# An antibody Fv against ATP synthase subunit F

Our target was ATP synthase subunit F from Candidatus Bathyarchaeota: MIGYVIGDGDMVTGFRLVGVDGVEVASVDEAKQALDKALALSDVGIIVISQAYSTDPAIRDQIDKVRQERITPLIVELPGSRGQSKYIPISSTISKILGIKI

We began with this antibody Fv: VH: EVQLVESGGDLVKPGGSLKLSCAASGFTFSSYAMSWVRQTPDKRLEWVATINTDGDDTYYPDTVKGRFTISRDNAKNTLYLQMSSLKSEDTAMYYCTRSLLKSFLGLNAMGYWGQGTSVTVSS VL: NIMMTQSPSSLAVSAGEKVTMNCKSSQSPYIPFIGRESLAWYQQKPGQSPKLLIYWASRRHSGVPDRFTGSGSGTDFTLTISSVQTEDLAVYYCHQIDIDLIQTFGGGTKLEIK

Predicted complex (target, then binder):
Amino acid sequence: MIGYVIGDGDMVTGFRLVGVDGVEVASVDEAKQALDKALALSDVGIIVISQAYSTDPAIRDQIDKVRQERITPLIVELPGSRGQSKYIPISSTISKILGIKI
Amino acid sequence: EVQLVESGGDLVKPGGSLKLSCAASGFTFSSYAMSWVRQTPDKRLEWVATINTDGDDTYYPDTVKGRFTISRDNAKNTLYLQMSSLKSEDTAMYYCTRSLLKSFLGLNAMGYWGQGTSVTVSS
Amino acid sequence: NIMMTQSPSSLAVSAGEKVTMNCKSSQSPYIPFIGRESLAWYQQKPGQSPKLLIYWASRRHSGVPDRFTGSGSGTDFTLTISSVQTEDLAVYYCHQIDIDLIQTFGGGTKLEIK
């Protein structure tokens, strides 16, 4: 199952260390474009998106529509690196739920 | 097409041990989390154990933790349940189950069930 | 552990009638970072193994007739059969997986056809 990350640079870098590629975005418009692109990829099973963007009304509506209409991709909304402590491993529970080995 | 066939159920005395097997076919075994679920004589369903795709993470309810061990051999497409210190309340039909979706442990319903193997723990 | 309480424990209806059965959890099975409920419904016909009907509270598994509808949120969930068929005679179980991956089933609702 292939994943794709949409978030800030630290978030994208962190997921790349566990084999999940992504794109760094800096605006809602960039995040929306990245989400549209990721949804068009046939082999993406997981999309990870920063909560900094997933709360935008248009992005929220798109996420809700995908969840209603499709089994995959699973859309995972995580806090970005903003506001994280310097000791922020991905929770073992989150890793287990997603099937990602760290 | 997905096929799960349990075996190894038997009559055992309290304190005894038993190893159940589940032969899997019709899918890529190593891609799915697997579980054991039992149905007691009163028809209640009880989750017994879950194992991730490569077998290095296992989960149990307190009722069997320390007594039961789930394992898998991905080369043989076989799931196991080693049961020890068996009690009368372990009497049940034991089902092998496969997760609905690949890889996930959470959010993952039990998409496919075997026919079960019967375990009776009685003096 | 999350407790799952199903009601009624049994009911009998005539073919063609609408049936509603309930499942109440002691805590929500909602997984916030995925935005879905880890709640499923299973059907067990006499002499058979359980079969998956509904997952994520409301999504029908492949091959499940659309007369079966899962709904609800929070701690209150419902399985509805809009027009019961004779082959729907079964016990129905709800099931959840919590954030620590501990799983529990409800006690079941037995559906009989008059």

The site took in a helix and loop running from target V66 to P73, the strand from L74 to L78, and the helix from T93 to L98. Nearby lay I2, I46 and K101.

All the structures and binding outcomes you will meet were predicted by computer, not measured. Numbering is sequential along each chain. Binder residues carry a heavy-chain or light-chain label, and unlabelled ones are the target's. Each mutant was built on and compared with the best design so far, the reference.

## CDR-H3 and the light-chain loops

We opened with heavy-chain K102V and G106Y and light-chain R36E and I99G. The lysine had rested on M1, the glycine had grazed I97, and the isoleucine had covered T93 and I97. The arginine had hydrogen-bonded to the backbone of R67 and R70.

This mutant ranked lower and gave no reliable pose. Glutamate cannot donate arginine's hydrogen bonds, which was one plausible cost among several.

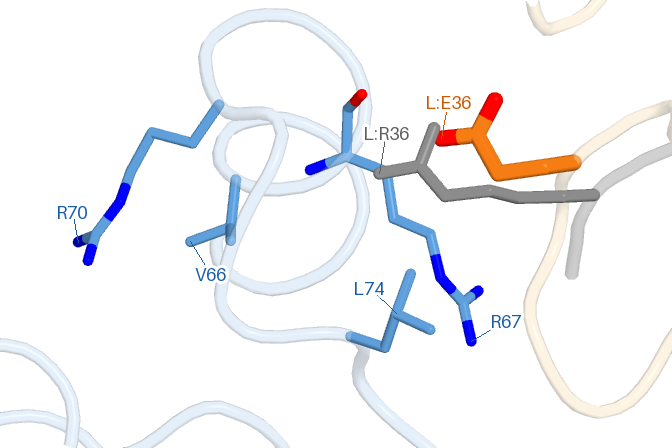
Light-chain R36E near R67 and R70, with the old side chain gray, the new one orange and target residues blue. Each close-up shows one of several predicted models, with close polar atoms joined by dashes; the text counts only contacts that most of the models share.

Next came heavy-chain S103E and G106K with light-chain F33L and R59Q. The serine had brushed G99, and the glycine I97. The phenylalanine had packed against L78 and I94, with a backbone bond to E77, while the arginine had bonded to the Q68 backbone.

Predicted affinity rose, and this became the reference. The lysine lay along K96 and I97 and made a backbone bond with I97. The leucine met V76 and I94, the glutamine reached across Q68 to I71, and the glutamate still only skimmed G99. Broader coverage probably helped, though no single mutation could take the credit.

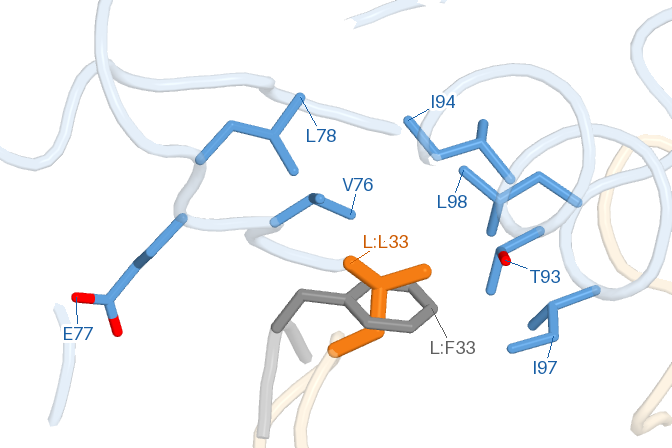
Light-chain F33L among V76, E77, L78 and I94.

We then combined heavy-chain E103S and L105I. The glutamate had hardly engaged the target, and the leucine by now lay against L74 and I97.

The calculation favored the pair, so both were carried forward. The serine remained marginal, while the isoleucine contacted I46 and L74, and heavy-chain K106 reached L98. A side chain branched nearer the backbone may have seated the loop better on this hydrophobic surface.

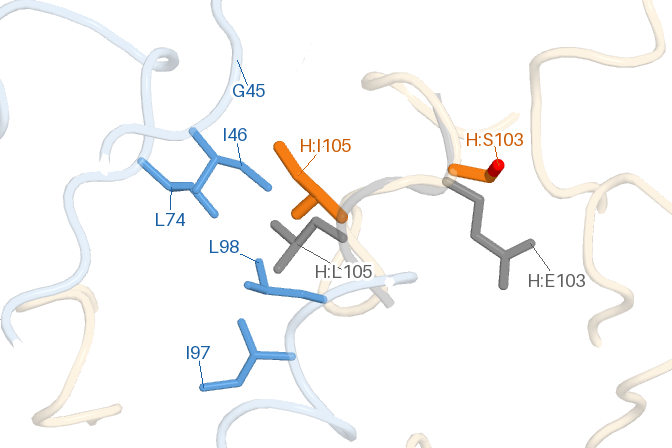
Heavy-chain L105I and E103S, with I46, L74, I97 and L98.

## The helix face at T93, K96 and I97

Now consider heavy-chain L100I with light-chain I99L. The leucine had leaned on I71, and the isoleucine had spanned T93, K96 and I97.

Predicted affinity fell sharply. The new isoleucine made no lasting contact, and the new leucine kept only I97. These swaps preserved size and hydrophobicity, so shape was the likely issue, although the lost contacts alone hardly explained so large a drop.

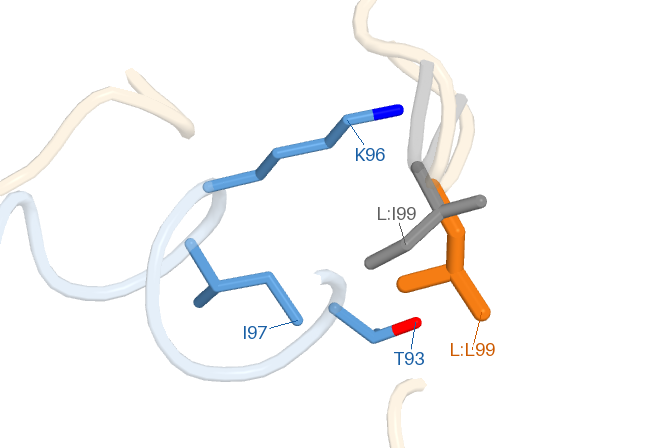
Light-chain I99L beside T93, K96 and I97.

Light-chain L33M and D100E followed. In the reference model, the leucine had touched T93 and I94 and made the backbone bond to E77, while the aspartate had formed a salt bridge with K96.

Predicted affinity was essentially unchanged, and the reference stayed. Methionine kept the backbone bond and spread over V76, L78, T93 and I97, and glutamate kept the salt bridge. Each apparently did much the same job as its predecessor.

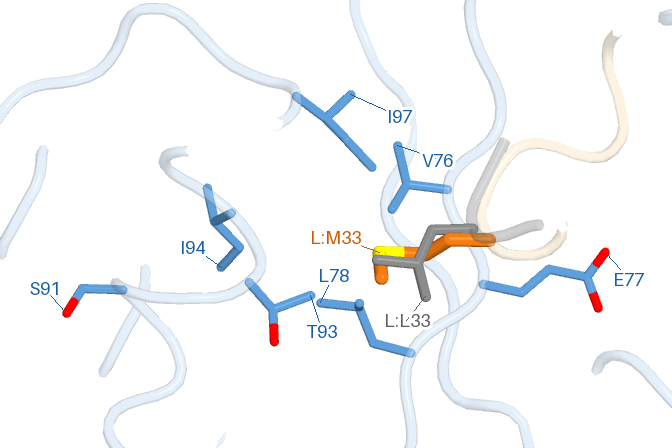
Light-chain L33M near V76, L78, T93 and I97.

The next mutant introduced two aspartates, heavy-chain T53D and light-chain I99D. The threonine had made no persistent contact, whereas the isoleucine had lain across T93, K96 and I97.

It ranked higher and became the reference. Yet the heavy-chain aspartate found no steady partner, and the light-chain one only grazed K96. Negative charge may have suited the target's K96 and K101, but the contacts did not explain the gain.

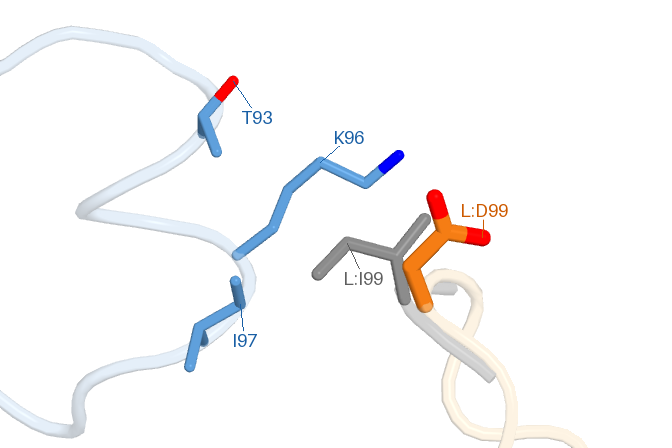
Light-chain I99D beside T93, K96 and I97.

## The loops surrounding I97

We turned to heavy-chain D53T, L101I and L107Y, plus light-chain L33N. The aspartate had had no steady partner. Heavy-chain L101 had touched I71 and T72, heavy-chain L107 had touched I97, and light-chain L33 had nestled among V76, I94 and I97.

This set was strongly disfavored by the calculation, and no dependable pose emerged. Polar asparagine in a hydrophobic patch was one suspect, and the bulkier tyrosine another.

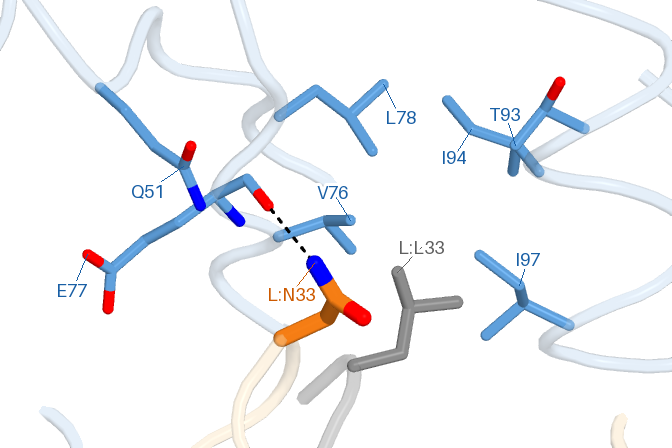
Light-chain L33N near V76, I94 and I97.

Then came heavy-chain N52S and light-chain I31F. The asparagine had sat at the fringe of K101, and the isoleucine against I97.

The pair was predicted to diminish binding greatly. With no trustworthy pose, we could only guess that the ring crowded I97 or that the serine unsettled CDR-H2.

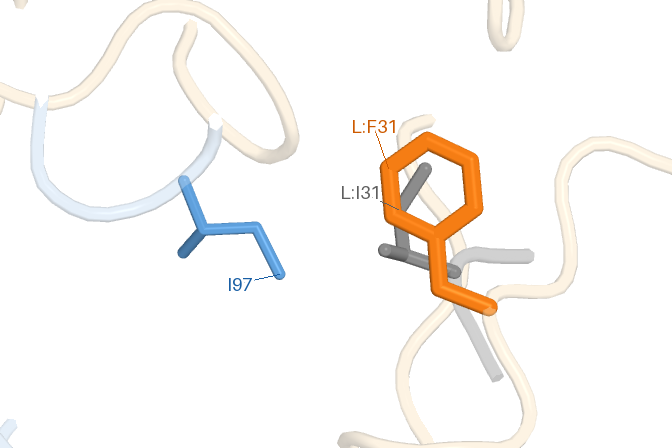
Light-chain I31F next to I97.

What about heavy-chain K106D with light-chain L101D? The lysine had hydrogen-bonded to the backbone of S95 and I97 and lain against I97, L98 and G99. The leucine had only brushed K96.

Predicted affinity was far lower, and the pose was uncertain. The end of a helix exposes carbonyl oxygens, which welcome a positive hydrogen-bond donor. A short, negative aspartate probably suited that spot poorly.

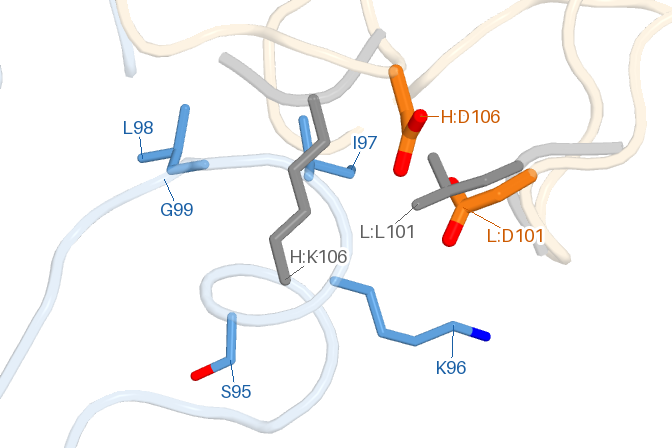
Heavy-chain K106D and light-chain L101D, laid onto the earlier pose near S95, K96 and I97.

Heavy-chain L107Y was then paired with light-chain L33R. Both leucines had contacted I97, the light-chain one also meeting V76 and I94.

The mutant ranked far lower, without a convincing pose. Burying arginine's charge could have been costly. Notice, though, that the tyrosine had accompanied the asparagine too, so neither polar replacement was tested apart from it.

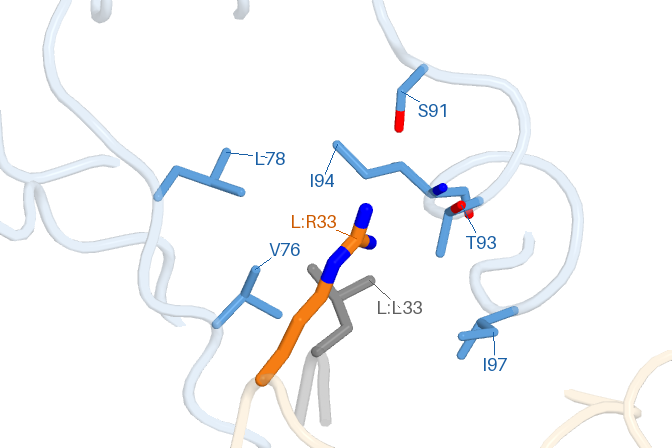
Light-chain L33R, laid onto the earlier pose near V76, I94 and I97.

Next were heavy-chain I105F and K106Y. The isoleucine had bridged L74 and I97, and the lysine had held the helix end from S95 to G99.

The calculation strongly disfavored them and settled on no clear pose. Adjacent rings may have overfilled the space, and tyrosine also gave up the lysine's charge.

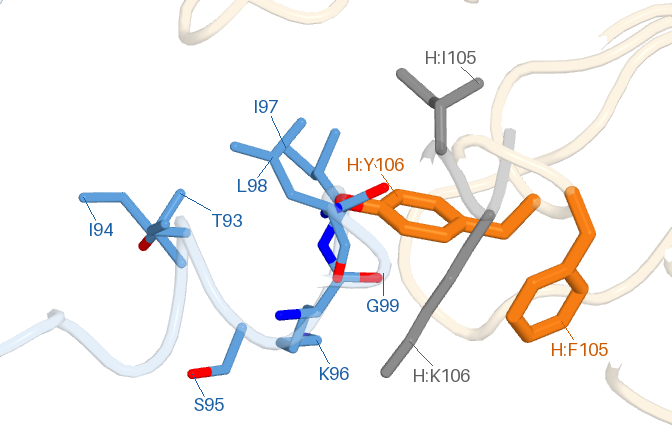
Heavy-chain I105F and K106Y, laid onto the earlier pose along S95 to G99.

## From the I71 loop to the neighboring strand

Here we made light-chain Y55V and Q59L. The tyrosine, a framework residue, had kept no steady contact. The glutamine had bonded to the backbone of Q68 and R70 and touched E69 and I71.

These mutations were predicted to boost binding substantially, giving us a new reference. Valine now contacted I71, leucine covered E69, R70 and I71, and light-chain R36 gained L74. Enclosing I71 with compact hydrophobic groups seemingly outweighed the lost hydrogen bonds.

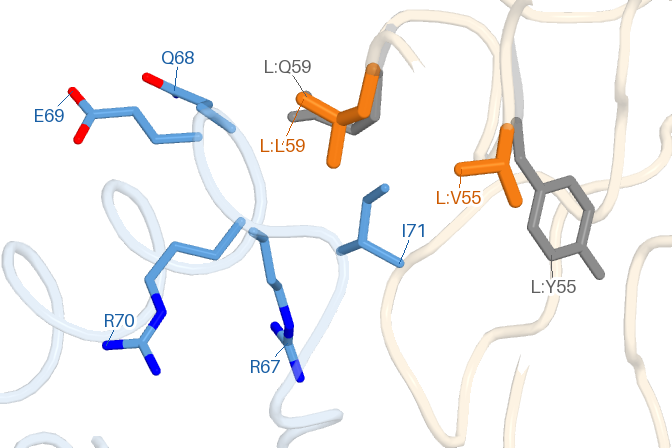
Light-chain Y55V and Q59L along Q68 to I71.

Heavy-chain K102D, I105L and K106Q then joined light-chain L33F. Heavy-chain K102 had had no stable contact, the isoleucine had touched L74, and heavy-chain K106 had gripped S95, I97 and L98. The leucine had met V76, T93, I94 and I97.

Predicted affinity fell. The aspartate bonded to the M1 backbone, and the new leucine touched L74 and I97. However, glutamine kept only the I97 backbone bond, and phenylalanine, though bonded to E77 by its backbone, missed V76 and T93. Heavy-chain D56 also lost its salt bridge to K101. The losses apparently dominated.

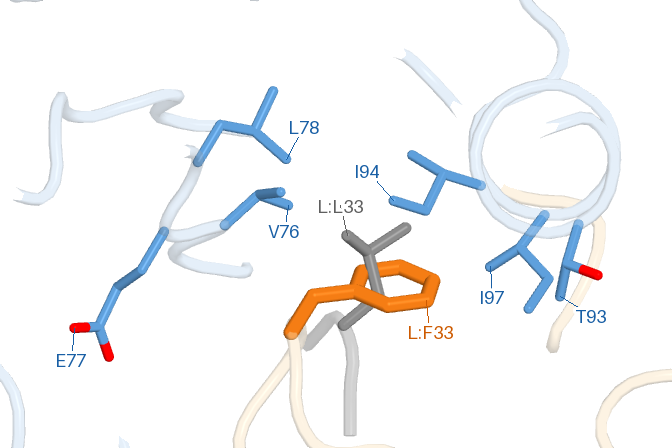
Light-chain L33F near V76, E77, I94 and I97.

We moved on to light-chain G35L and V55L. The glycine had just skirted R67, and the valine had pressed on I71.

This mutant ranked much lower. The leucine replacing glycine packed against R67, but neighboring light-chain R36 lost its bonds to the R67 and P73 backbone. The other leucine scarcely met I71. The loop may have needed glycine's flexibility, and valine's shape may have fitted I71 better.

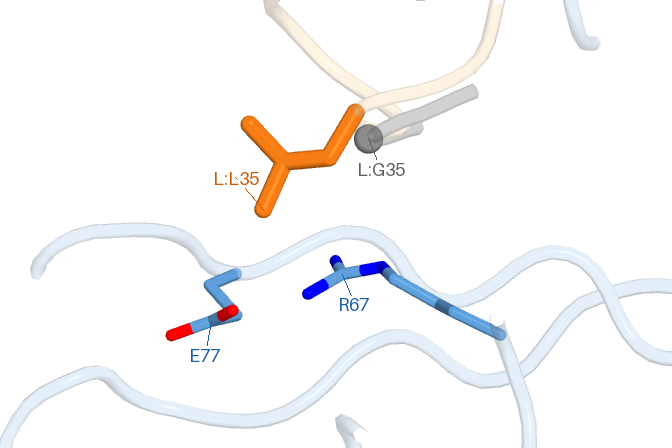
Light-chain G35L with R67 and E77.

Light-chain L33W and L59N came next. The first leucine had filled the patch around V76 and I94, and the second had covered E69 to I71.

Predicted affinity was lower. Tryptophan made the E77 backbone bond and touched T93 and I97, but left V76 and I94. Asparagine bonded to the Q68 backbone while retaining only I71 as a packing partner. Again, packing seemed worth more than hydrogen bonds at these positions.

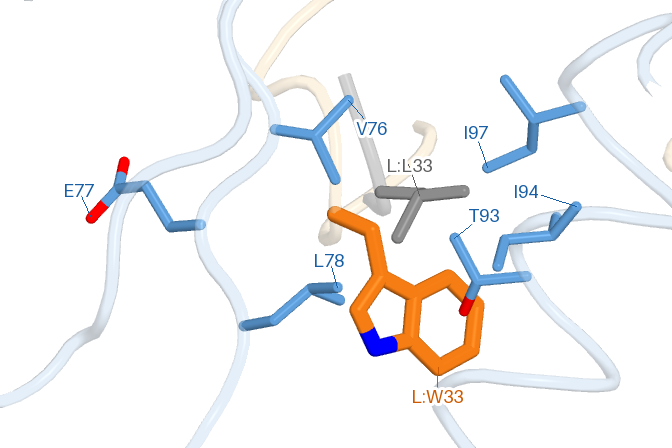
Light-chain L33W near V76, E77, T93, I94 and I97.

## The tip of CDR-H3

Take heavy-chain K106R and L107I. The lysine had bonded to the S95 and I97 backbone and packed on I97 and L98, and the leucine had touched I97.

The ranking barely moved, so we kept the reference. Arginine preserved the I97 backbone bond and lay along K96, I97 and G99, while isoleucine still met I97. A long, positive side chain beside an aliphatic one appeared sufficient.

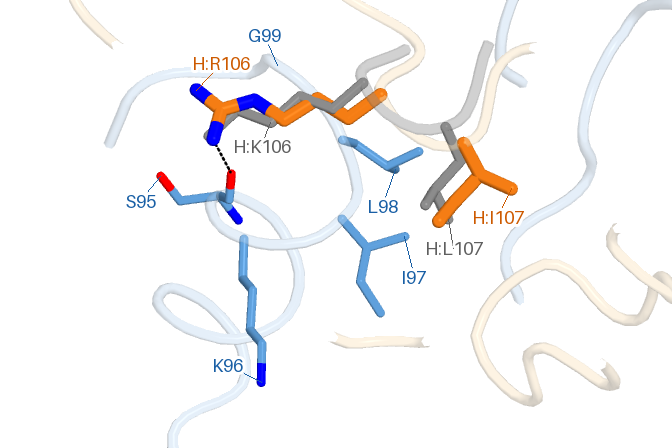
Heavy-chain K106R and L107I along S95 to G99.

Heavy-chain K106E, at that same helix-binding lysine, was combined with light-chain I31L, whose isoleucine had rested on I97.

The calculation disfavored this mutant. Glutamate touched only K96, with both hydrogen bonds gone, and leucine lost steady contact. That fitted a preference for positive charge at the helix end, though the light-chain loss could have contributed.

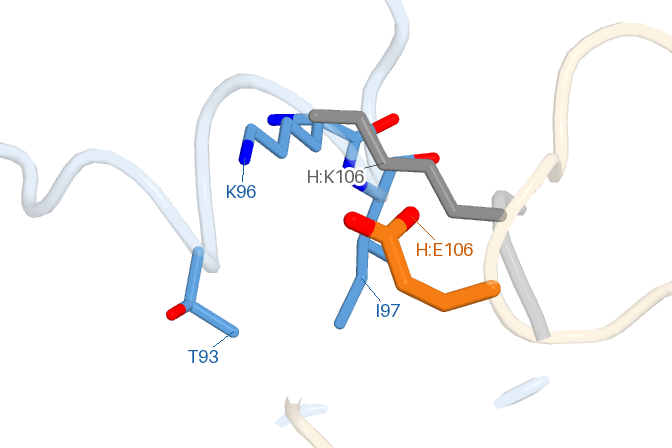
Heavy-chain K106E near K96 and I97, with the old binder laid onto the new pose.

We also examined heavy-chain S103Y, F104R and L107H with light-chain R36P. The serine had had no regular partner, the phenylalanine had touched I2, and the leucine I97. The arginine had bonded to the backbone of R67, R70 and P73.

Predicted affinity dropped steeply. Tyrosine took over I2 and histidine met L74, but the new arginine only skimmed G45, I46 and I97. Proline touched R67 without any hydrogen bonds, and the heavy-chain bonds to S95 and K101 vanished. Losing anchors on both chains probably explained the fall.

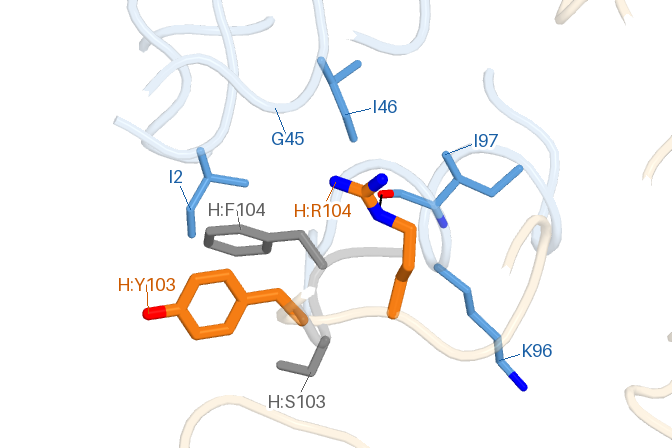
Heavy-chain S103Y and F104R near I2, I46 and I97, with the old binder laid onto the new pose.

## The whole interface

The best design was the one that introduced light-chain Y55V and Q59L: VH: EVQLVESGGDLVKPGGSLKLSCAASGFTFSSYAMSWVRQTPDKRLEWVATINDDGDDTYYPDTVKGRFTISRDNAKNTLYLQMSSLKSEDTAMYYCTRSLLKSFIKLNAMGYWGQGTSVTVSS VL: NIMMTQSPSSLAVSAGEKVTMNCKSSQSPYIPLIGRESLAWYQQKPGQSPKLLIVWASLRHSGVPDRFTGSGSGTDFTLTISSVQTEDLAVYYCHQIDDDLIQTFGGGTKLEIK

It ranked far higher than the start, with a confidently predicted interface. It carried heavy-chain T53D, L105I and G106K and light-chain F33L, Y55V, R59L and I99D.

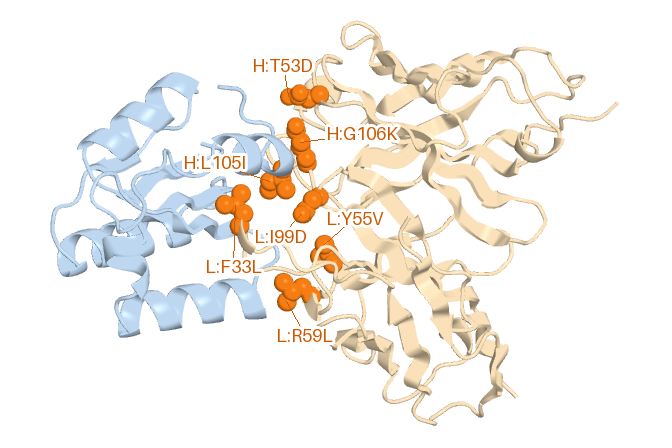
The final complex, with the target pale blue, the binder pale orange and side chains that differ from the start as orange spheres.

So what did this target want? With the caution that mutations always came in groups, the predictions favored well-fitted aliphatic side chains around two hydrophobic areas. Light-chain V55 and L59 and heavy-chain L101 surrounded I71, helped by the ring of light-chain W56. Light-chain I31 and L33 and heavy-chain I105 and L107 covered the surface formed by L74, V76, I94 and I97, with methionine tolerated at light-chain 33.

They also favored specific polar anchors: lysine or arginine at heavy-chain 106 for the helix end, and light-chain R36 for the backbone of R67, R70 and P73, with glycine just before it. Acidic residues suited the rim, where heavy-chain D56 and D57 paired with K101 and light-chain D99 lay near K96.

The predictions argued against acids or tyrosine at heavy-chain 106, replacing light-chain R36, and placing rings or polar groups at the snug aliphatic positions around I97. Even swaps between leucine and isoleucine were not reliably neutral.